The binder, a nanobody, covers a strand and a neighbouring helix on the surface of a SnoaL-like domain-containing protein from Acrocarpospora. All structures and binding outcomes described here are computed predictions, not measurements.

Target sequence: MDLHARYANAIDDGDAEAWARCFTPDGVLRTNRPLEVTGRLALRAFAESWIASRPGPSRHITWHHLVLEAELAGRCSAGLLVTTAEGVSMSYTAVYRDRFERVRAEWLLKERVVAIDRPERWER

Starting binder sequence: QVQLQESGGGLVQAGGSLRLSCAASGNTSDINNMGWYRQAPGKEREFVAAIVEGLKPAYADSVKGRFTISRDNAKNTVYLQMNSLKPEDTAVYYCASLSKRYWGQGTQVTVSS

Predicted structure:
């Protein structure tokens, strides 16, 4: 599924519009910080804020992908690498729990729930 | 339930300034992530600015450098400082949570040339 790569490449490249278009028009991003963002306009705004706030170049990494095509659902592990003047570090780890929608041959996120590990540390 | 009330709109000449306020009432963490949207007659509602807890504010390209979003946590109020206003900024301005569960009723901003 190309969607995971499109999502990660878009946000890592600082392309908030391309990132938001990985979601359906009414798509939802939800986290355990807590945060809930609904719809492409708000998702783009969130991505702009996130891109502007990162301490350096970042790379989203996902692994252990499980896609249940009949249920239009997925799960993966996720992490964020960040490079600063001090070096490269793993900023956080998380689990993504996804619901998808298929539009023609394209997969879009209807909902992504990000369960950040030790979320109290990430809010620093 | 959360309620949002905008104020501060009005008529202003091009080049002028206005400060919009969005007072939130109610008790939910959902009001920590807020945005301003606007809708001109005959056009689709568009994003203006957002404030996300812990992150830098975001702005639409058309308002960057002219508008500033801010928050007073003690008053549960989000502001939009609008400087160097243009006739193209004429619209009804809405504040909303980024979840879209809560919207204000809107405040009219009219910029004359």

Residues are numbered sequentially along each chain, without an antibody numbering scheme. At the start, the binder's CDR3 pairs backbone to backbone with the target strand at Glu36 and Thr38, while CDR2 lies along the target helix from Ala45 to Ser53. Each variant is made from, and compared with, the best design so far.

## D30R and S99R

Incorporating D30R and S99R is predicted to reduce affinity sharply. Binder Asp30, in CDR1, only grazes target Glu36, whereas CDR3 Ser99 lies against Glu36 and hydrogen-bonds through its backbone to the target strand. The variant cannot be placed reliably on the target. A long arginine may crowd the strand pairing, but the two mutations are not separated, and neither is kept.

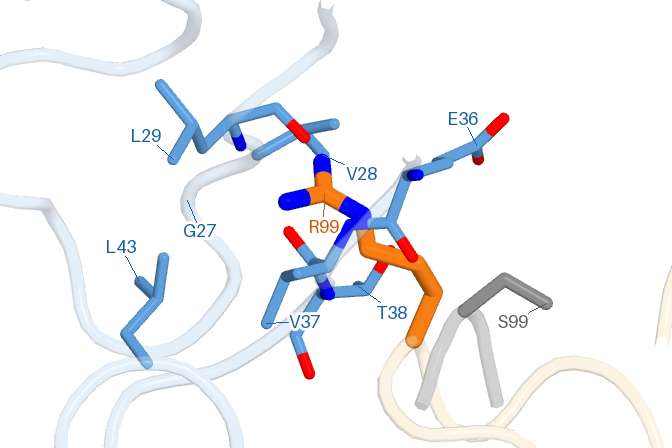
S99R laid onto the earlier pose near target Glu36, Val37 and Thr38, with the old side chain gray, the new one orange and target residues blue. Here and below, any dashes link polar atoms that lie close in one sampled model; the text follows the consensus of the predictions, so the two can differ.

## A58S and R101G

With A58S and R101G in place, predicted binding falls. In CDR2, Ala58 touches target Ala45, whereas Ser58 meets Glu48 and hydrogen-bonds to Ser49. In CDR3, Gly101 gives up both a salt bridge to target Glu36 and an unfavorable approach to target Arg30. The framework gains contacts, but binder Asn33 loses target Leu35 and binder Lys56 loses target Ala52. The new hydrogen bonds apparently do not offset the losses, and the variant is dropped.

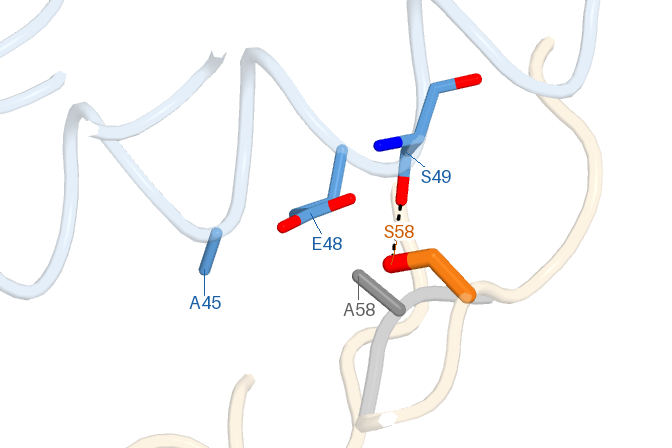
A58S beside target Ala45, Glu48 and Ser49.

## P57K and L98Y

The combination of P57K and L98Y is expected to weaken binding greatly. CDR2 Pro57 hardly reaches target Ser49, while CDR3 Leu98 rests against target Val37 and pairs with the Thr38 backbone. No dependable binding position emerges. Tyrosine may be too bulky here, or losing proline may loosen CDR2. The starting design stays.

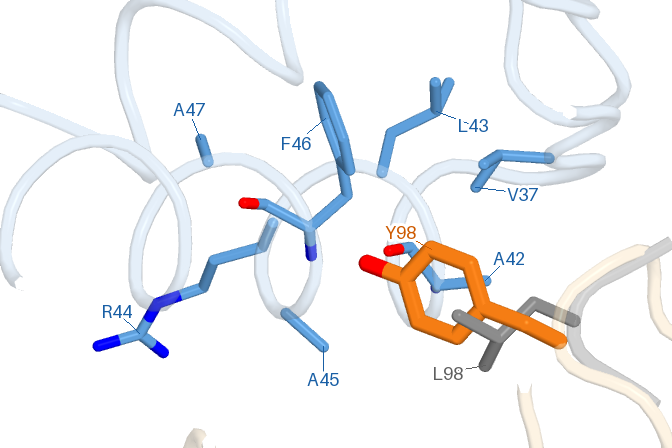
L98Y laid onto the earlier pose near target Val37, Ala42, Ala45 and Phe46.

## L55G and S99D

Modelled binding to the target, given L55G and S99D, drops steeply. CDR2 Leu55 covers target Phe46, Ser49, Trp50 and Ser53, and glycine has no side chain to shield this partly aromatic patch. Binder Asp99 would also put a negative charge near target Glu36. Either could explain the uncertain placement of this variant, which is discarded.

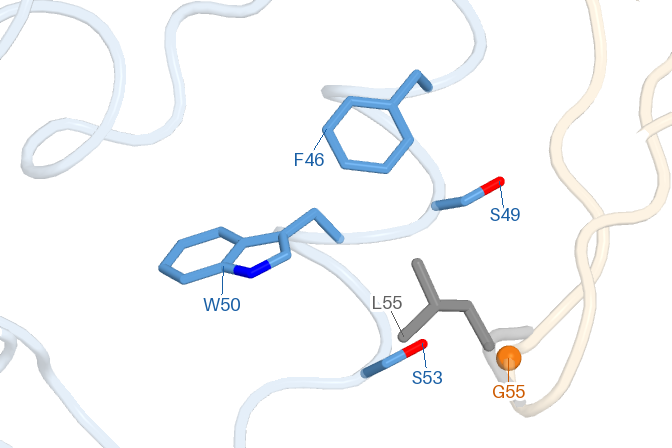
L55G laid onto the earlier pose beside target Phe46, Ser49, Trp50 and Ser53.

## A50G and R101K

Incorporating A50G and R101K lowers predicted affinity by a wide margin. CDR2 position 50 loses its faint contact with target Ala45, while binder Lys101 keeps both the Glu36 salt bridge and the repulsion from Arg30. Binder Val52 moves from target Phe46 to Leu35, binder Asp30 nears the like-charged Glu36, and binder Lys64 gains a salt bridge to target Glu48. Glycine may let CDR2 slip out of a better arrangement. Neither mutation is retained.

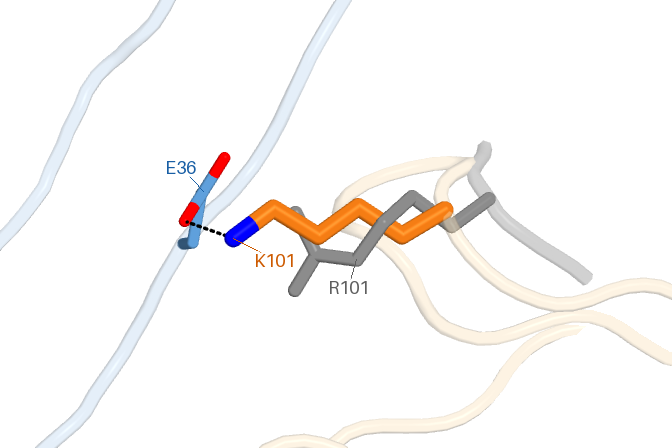
R101K beside target Glu36.

## A58M and L98V

With A58M and L98V in place, computed binding falls a long way, and the complex is poorly defined. Methionine may not fit where binder Ala58 meets target Ala45, and the shorter, branched Val98 may fill the space beside target Val37 less well than leucine. The starting design remains the best design so far.

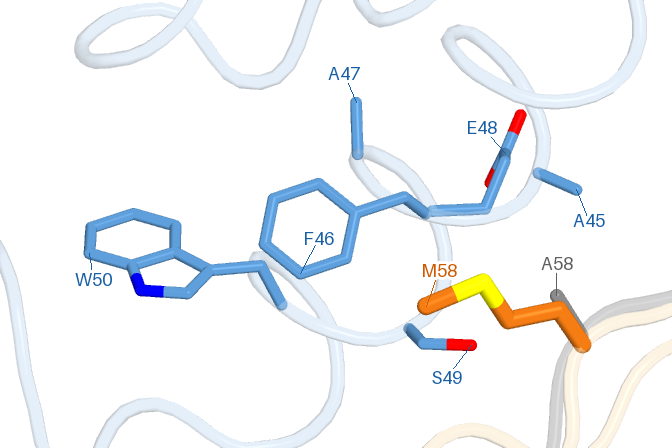
A58M laid onto the earlier pose near target Ala45, Glu48 and Ser49.

## V52L and S99Q

Together, V52L and S99Q are expected to weaken binding severely. Both enlarge a contacting residue: CDR2 Val52 against target Phe46, and Ser99 against the target strand. The variant finds no reliable position and is dropped. Arginine, aspartate and glutamine at binder position 99 now share this result, suggesting limited room, although each comes with another mutation.

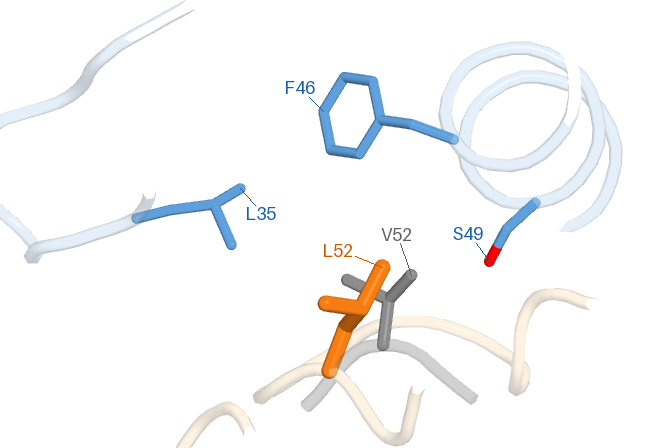
V52L near target Leu35, Phe46 and Ser49.

## E53R and R101G

Predicted binding, given E53R and R101G, stays about level. CDR2 position 53 makes no lasting contact with either charge, and Gly101 again leaves the target. Binder Tyr37, Phe47 and Ala50 gain contacts along the helix, while Lys56 and Ala58 lose some. The salt bridge from binder Arg101 therefore looks dispensable, which casts suspicion on A58S in the earlier pairing with R101G. The variant is not adopted.

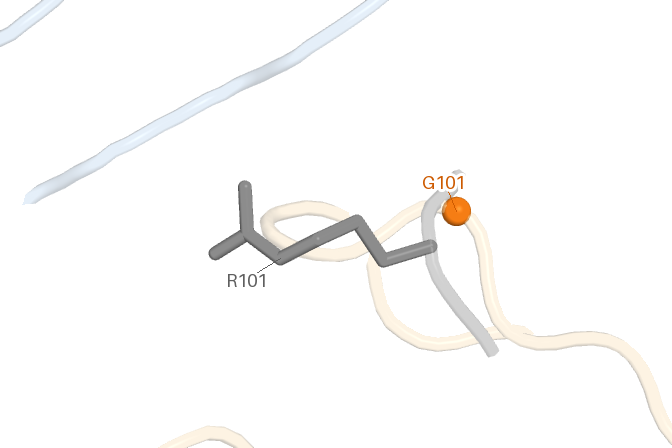
R101G, with the old binder laid onto the new pose and no target residue close enough to draw.

## K56Q and R101A

Incorporating K56Q and R101A is predicted to boost affinity. CDR2 Gln56 keeps the backbone hydrogen bonds to target Ser49 and Ser53, trading contact with Ala52 for contact with Ser53. Binder Ala101 sheds both the Glu36 attraction and the Arg30 repulsion. Framework Tyr37 and Arg45 now meet target Leu41, and Phe47 reaches target Glu48, although binder Asn33, Ala58 and Leu98 lose their contacts with Leu35, Ala45 and Val37, respectively.

The binder may settle better against the helix, but similar shifts accompanied R101G without a gain, so the cause is unclear. Both mutations are carried forward.

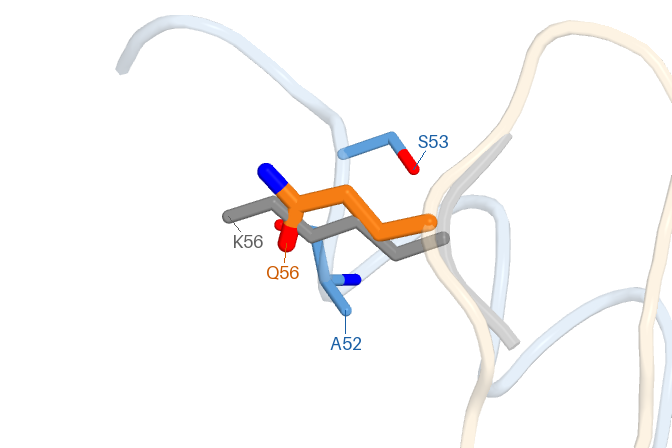
K56Q beside target Ala52 and Ser53.

## L55Q and Q56V

With L55Q and Q56V in place, predicted binding stays roughly level. Binder Gln55 loses target Phe46 but still touches Trp50 and Ser53, and it hydrogen-bonds to Ser49. Binder Val56 preserves the backbone hydrogen bonds and adds contact with target Ala52. These gains may offset the lost hydrophobic contact. The best design so far is unchanged.

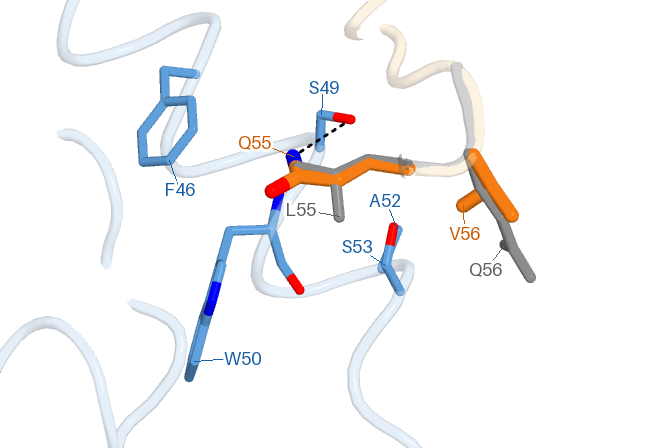
L55Q and Q56V beside target Phe46, Ser49, Trp50, Ala52 and Ser53.

## L55I and P57E

The pair L55I and P57E is expected to weaken binding substantially. Binder Ile55 retains target Ser49, Trp50 and Ser53 but misses Phe46, and Glu57, like proline, only brushes Ser49. Since the preceding variant tolerates losing Phe46, the contacts alone do not explain so large a drop. Proline may help hold CDR2 in shape. Both mutations are rejected.

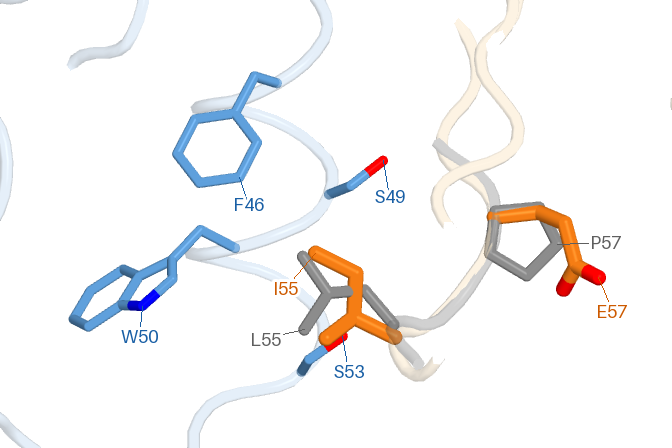
L55I and P57E near target Phe46, Ser49, Trp50 and Ser53.

## D30S and L55R

Modelled binding, given D30S and L55R, drops. Binder position 30 has no stable contact before or after. Binder Arg55 keeps target Trp50 and Ser53, loses Phe46 and Ser49, and brings its positive charge near target Arg33. Repulsion and reduced coverage of the helix are plausible causes, and the variant is set aside.

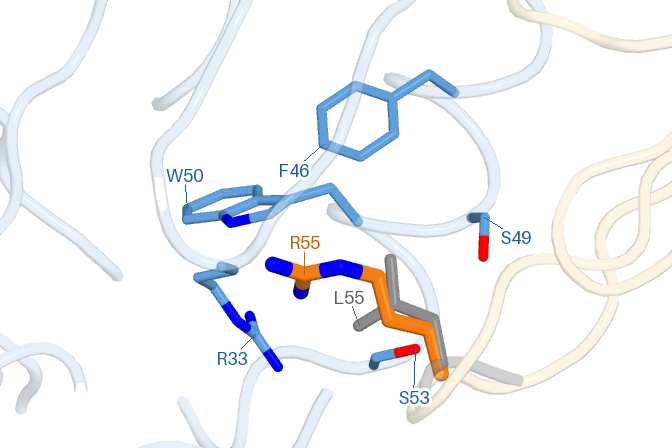
L55R near target Arg33, Phe46, Ser49, Trp50 and Ser53.

## N33W and P57Y

Incorporating N33W and P57Y is predicted to reduce affinity heavily. CDR1 Asn33 and CDR2 Pro57 only skim target Leu35 and Ser49, respectively, and with large aromatic rings at these positions the binder has no trustworthy placement. Crowding or the loss of proline could be responsible. Neither mutation is kept.

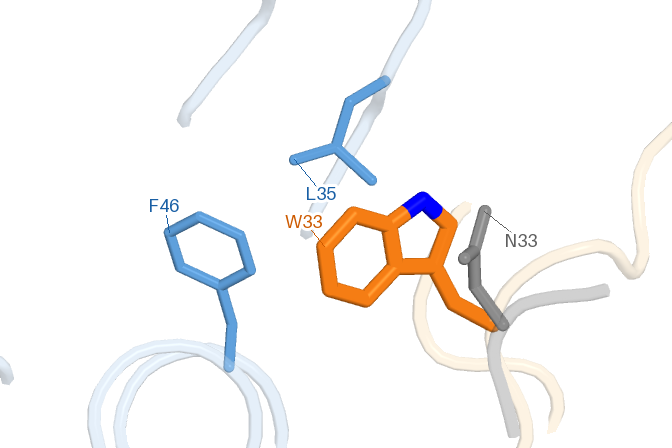
N33W laid onto the earlier pose near target Leu35 and Phe46.

## N33D and Q56K

With N33D and Q56K in place, predicted binding rises. Binder Asp33 forms a salt bridge with Arg124, the target's C-terminal residue, and the backbone of binder Glu53 also hydrogen-bonds to that arginine. The restored Lys56 makes the same contacts as glutamine. The new charge pair, gained with almost no added bulk, is thus the likelier cause, though it is not tested alone. This variant becomes the best design so far.

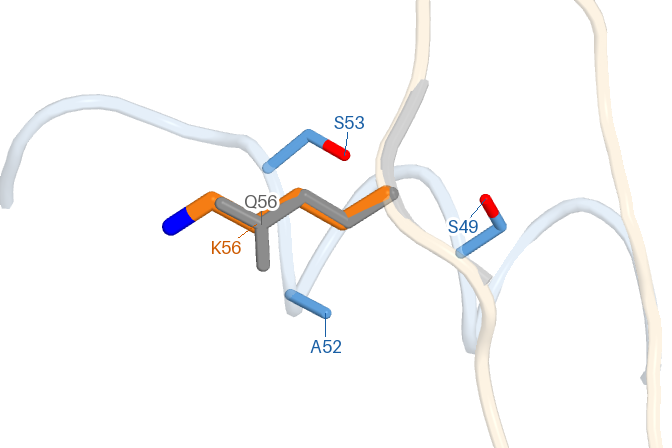
Q56K beside target Ser49, Ala52 and Ser53.

## D33N and V52F

The combination of D33N and V52F is expected to weaken binding markedly. Binder Asn33 returns to target Leu35, and both the salt bridge and the Glu53 hydrogen bond to Arg124 disappear. Binder Phe52 touches target Phe46 and Ser49 as valine does, but binder Arg45 and Ala50 lose their helix contacts. The larger ring may displace the binder, compounding the lost charge pair. The variant is dropped.

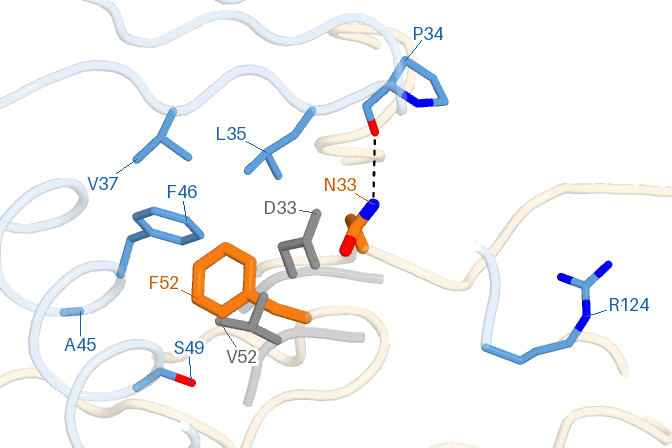
V52F and D33N near target Leu35, Phe46, Ser49 and Arg124.

## D33G and L98F

Computed binding, given D33G and L98F, drops sharply. Binder Gly33 makes no lasting contact, and Glu53 again loses its hydrogen bond to target Arg124. Binder Phe98 adds target Val37 and Ala45 to leucine's contacts with Ala42 and Phe46, but neighbouring Ser99 loses its backbone hydrogen bond to Thr38. The broader hydrophobic contact apparently cannot replace these polar links, and neither mutation is kept.

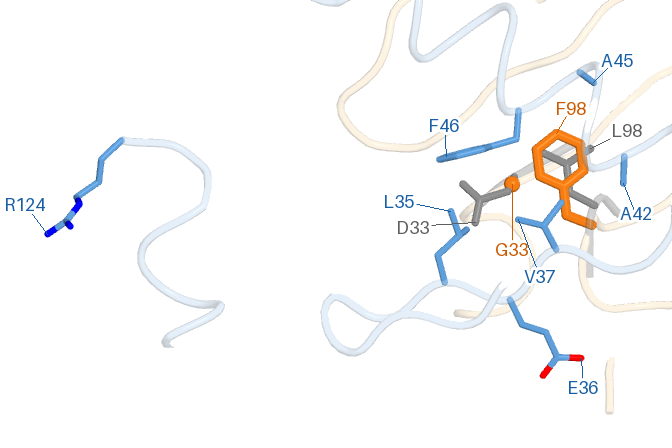
L98F and D33G near target Val37, Ala42, Ala45, Phe46 and Arg124.

## Overall best design

The best design overall comes from the N33D and Q56K variant. Because position 56 returns to lysine, it differs from the start only by N33D and R101A. It is predicted to bind far better than the starting design, with a confidently modelled interface.

Sequence: QVQLQESGGGLVQAGGSLRLSCAASGNTSDINDMGWYRQAPGKEREFVAAIVEGLKPAYADSVKGRFTISRDNAKNTVYLQMNSLKPEDTAVYYCASLSKAYWGQGTQVTVSS

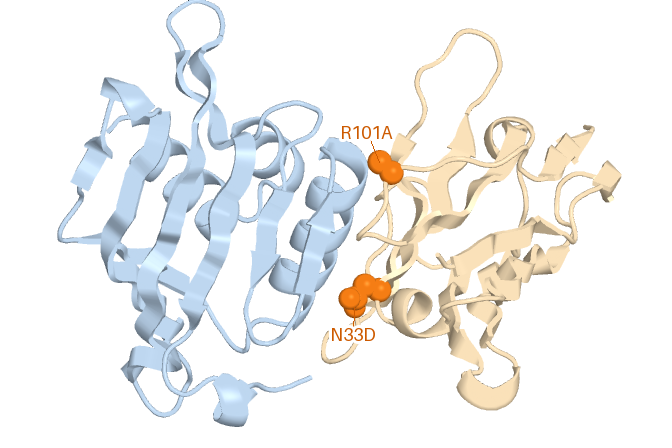
The whole final complex, with the target pale blue, the binder pale orange and side chains that differ from the start as orange spheres.

## What the target wants from a binder

The predictions favor hydrophobic coverage of the target helix. Binder Leu55 spans Phe46, Ser49, Trp50 and Ser53, compact Val52 and Leu98 meet Phe46, and small alanines at 50 and 58 fit close to the helix. Framework Tyr37, Arg45 and Trp103 surround target Leu41, with Phe47 against Ala45 and Glu48.

Polar links complete the interface. The predictions favor an aspartate at binder position 33 to pair with target Arg124, and Leu98 with a small Ser99 to preserve backbone hydrogen bonds to Thr38. Binder position 56 bonds through its backbone and accommodates lysine, glutamine or valine. Alanine suffices at 101, and glutamine at 55 is tolerated alongside Val56.

The predictions disfavor larger residues at binder positions 52, 58 and 99, aromatic rings at 33 and 98, valine at 98, glycine at 50 or 55, a positive charge near target Arg33, and replacement of Pro57. Since every variant carries two mutations, these single-position preferences remain inferences.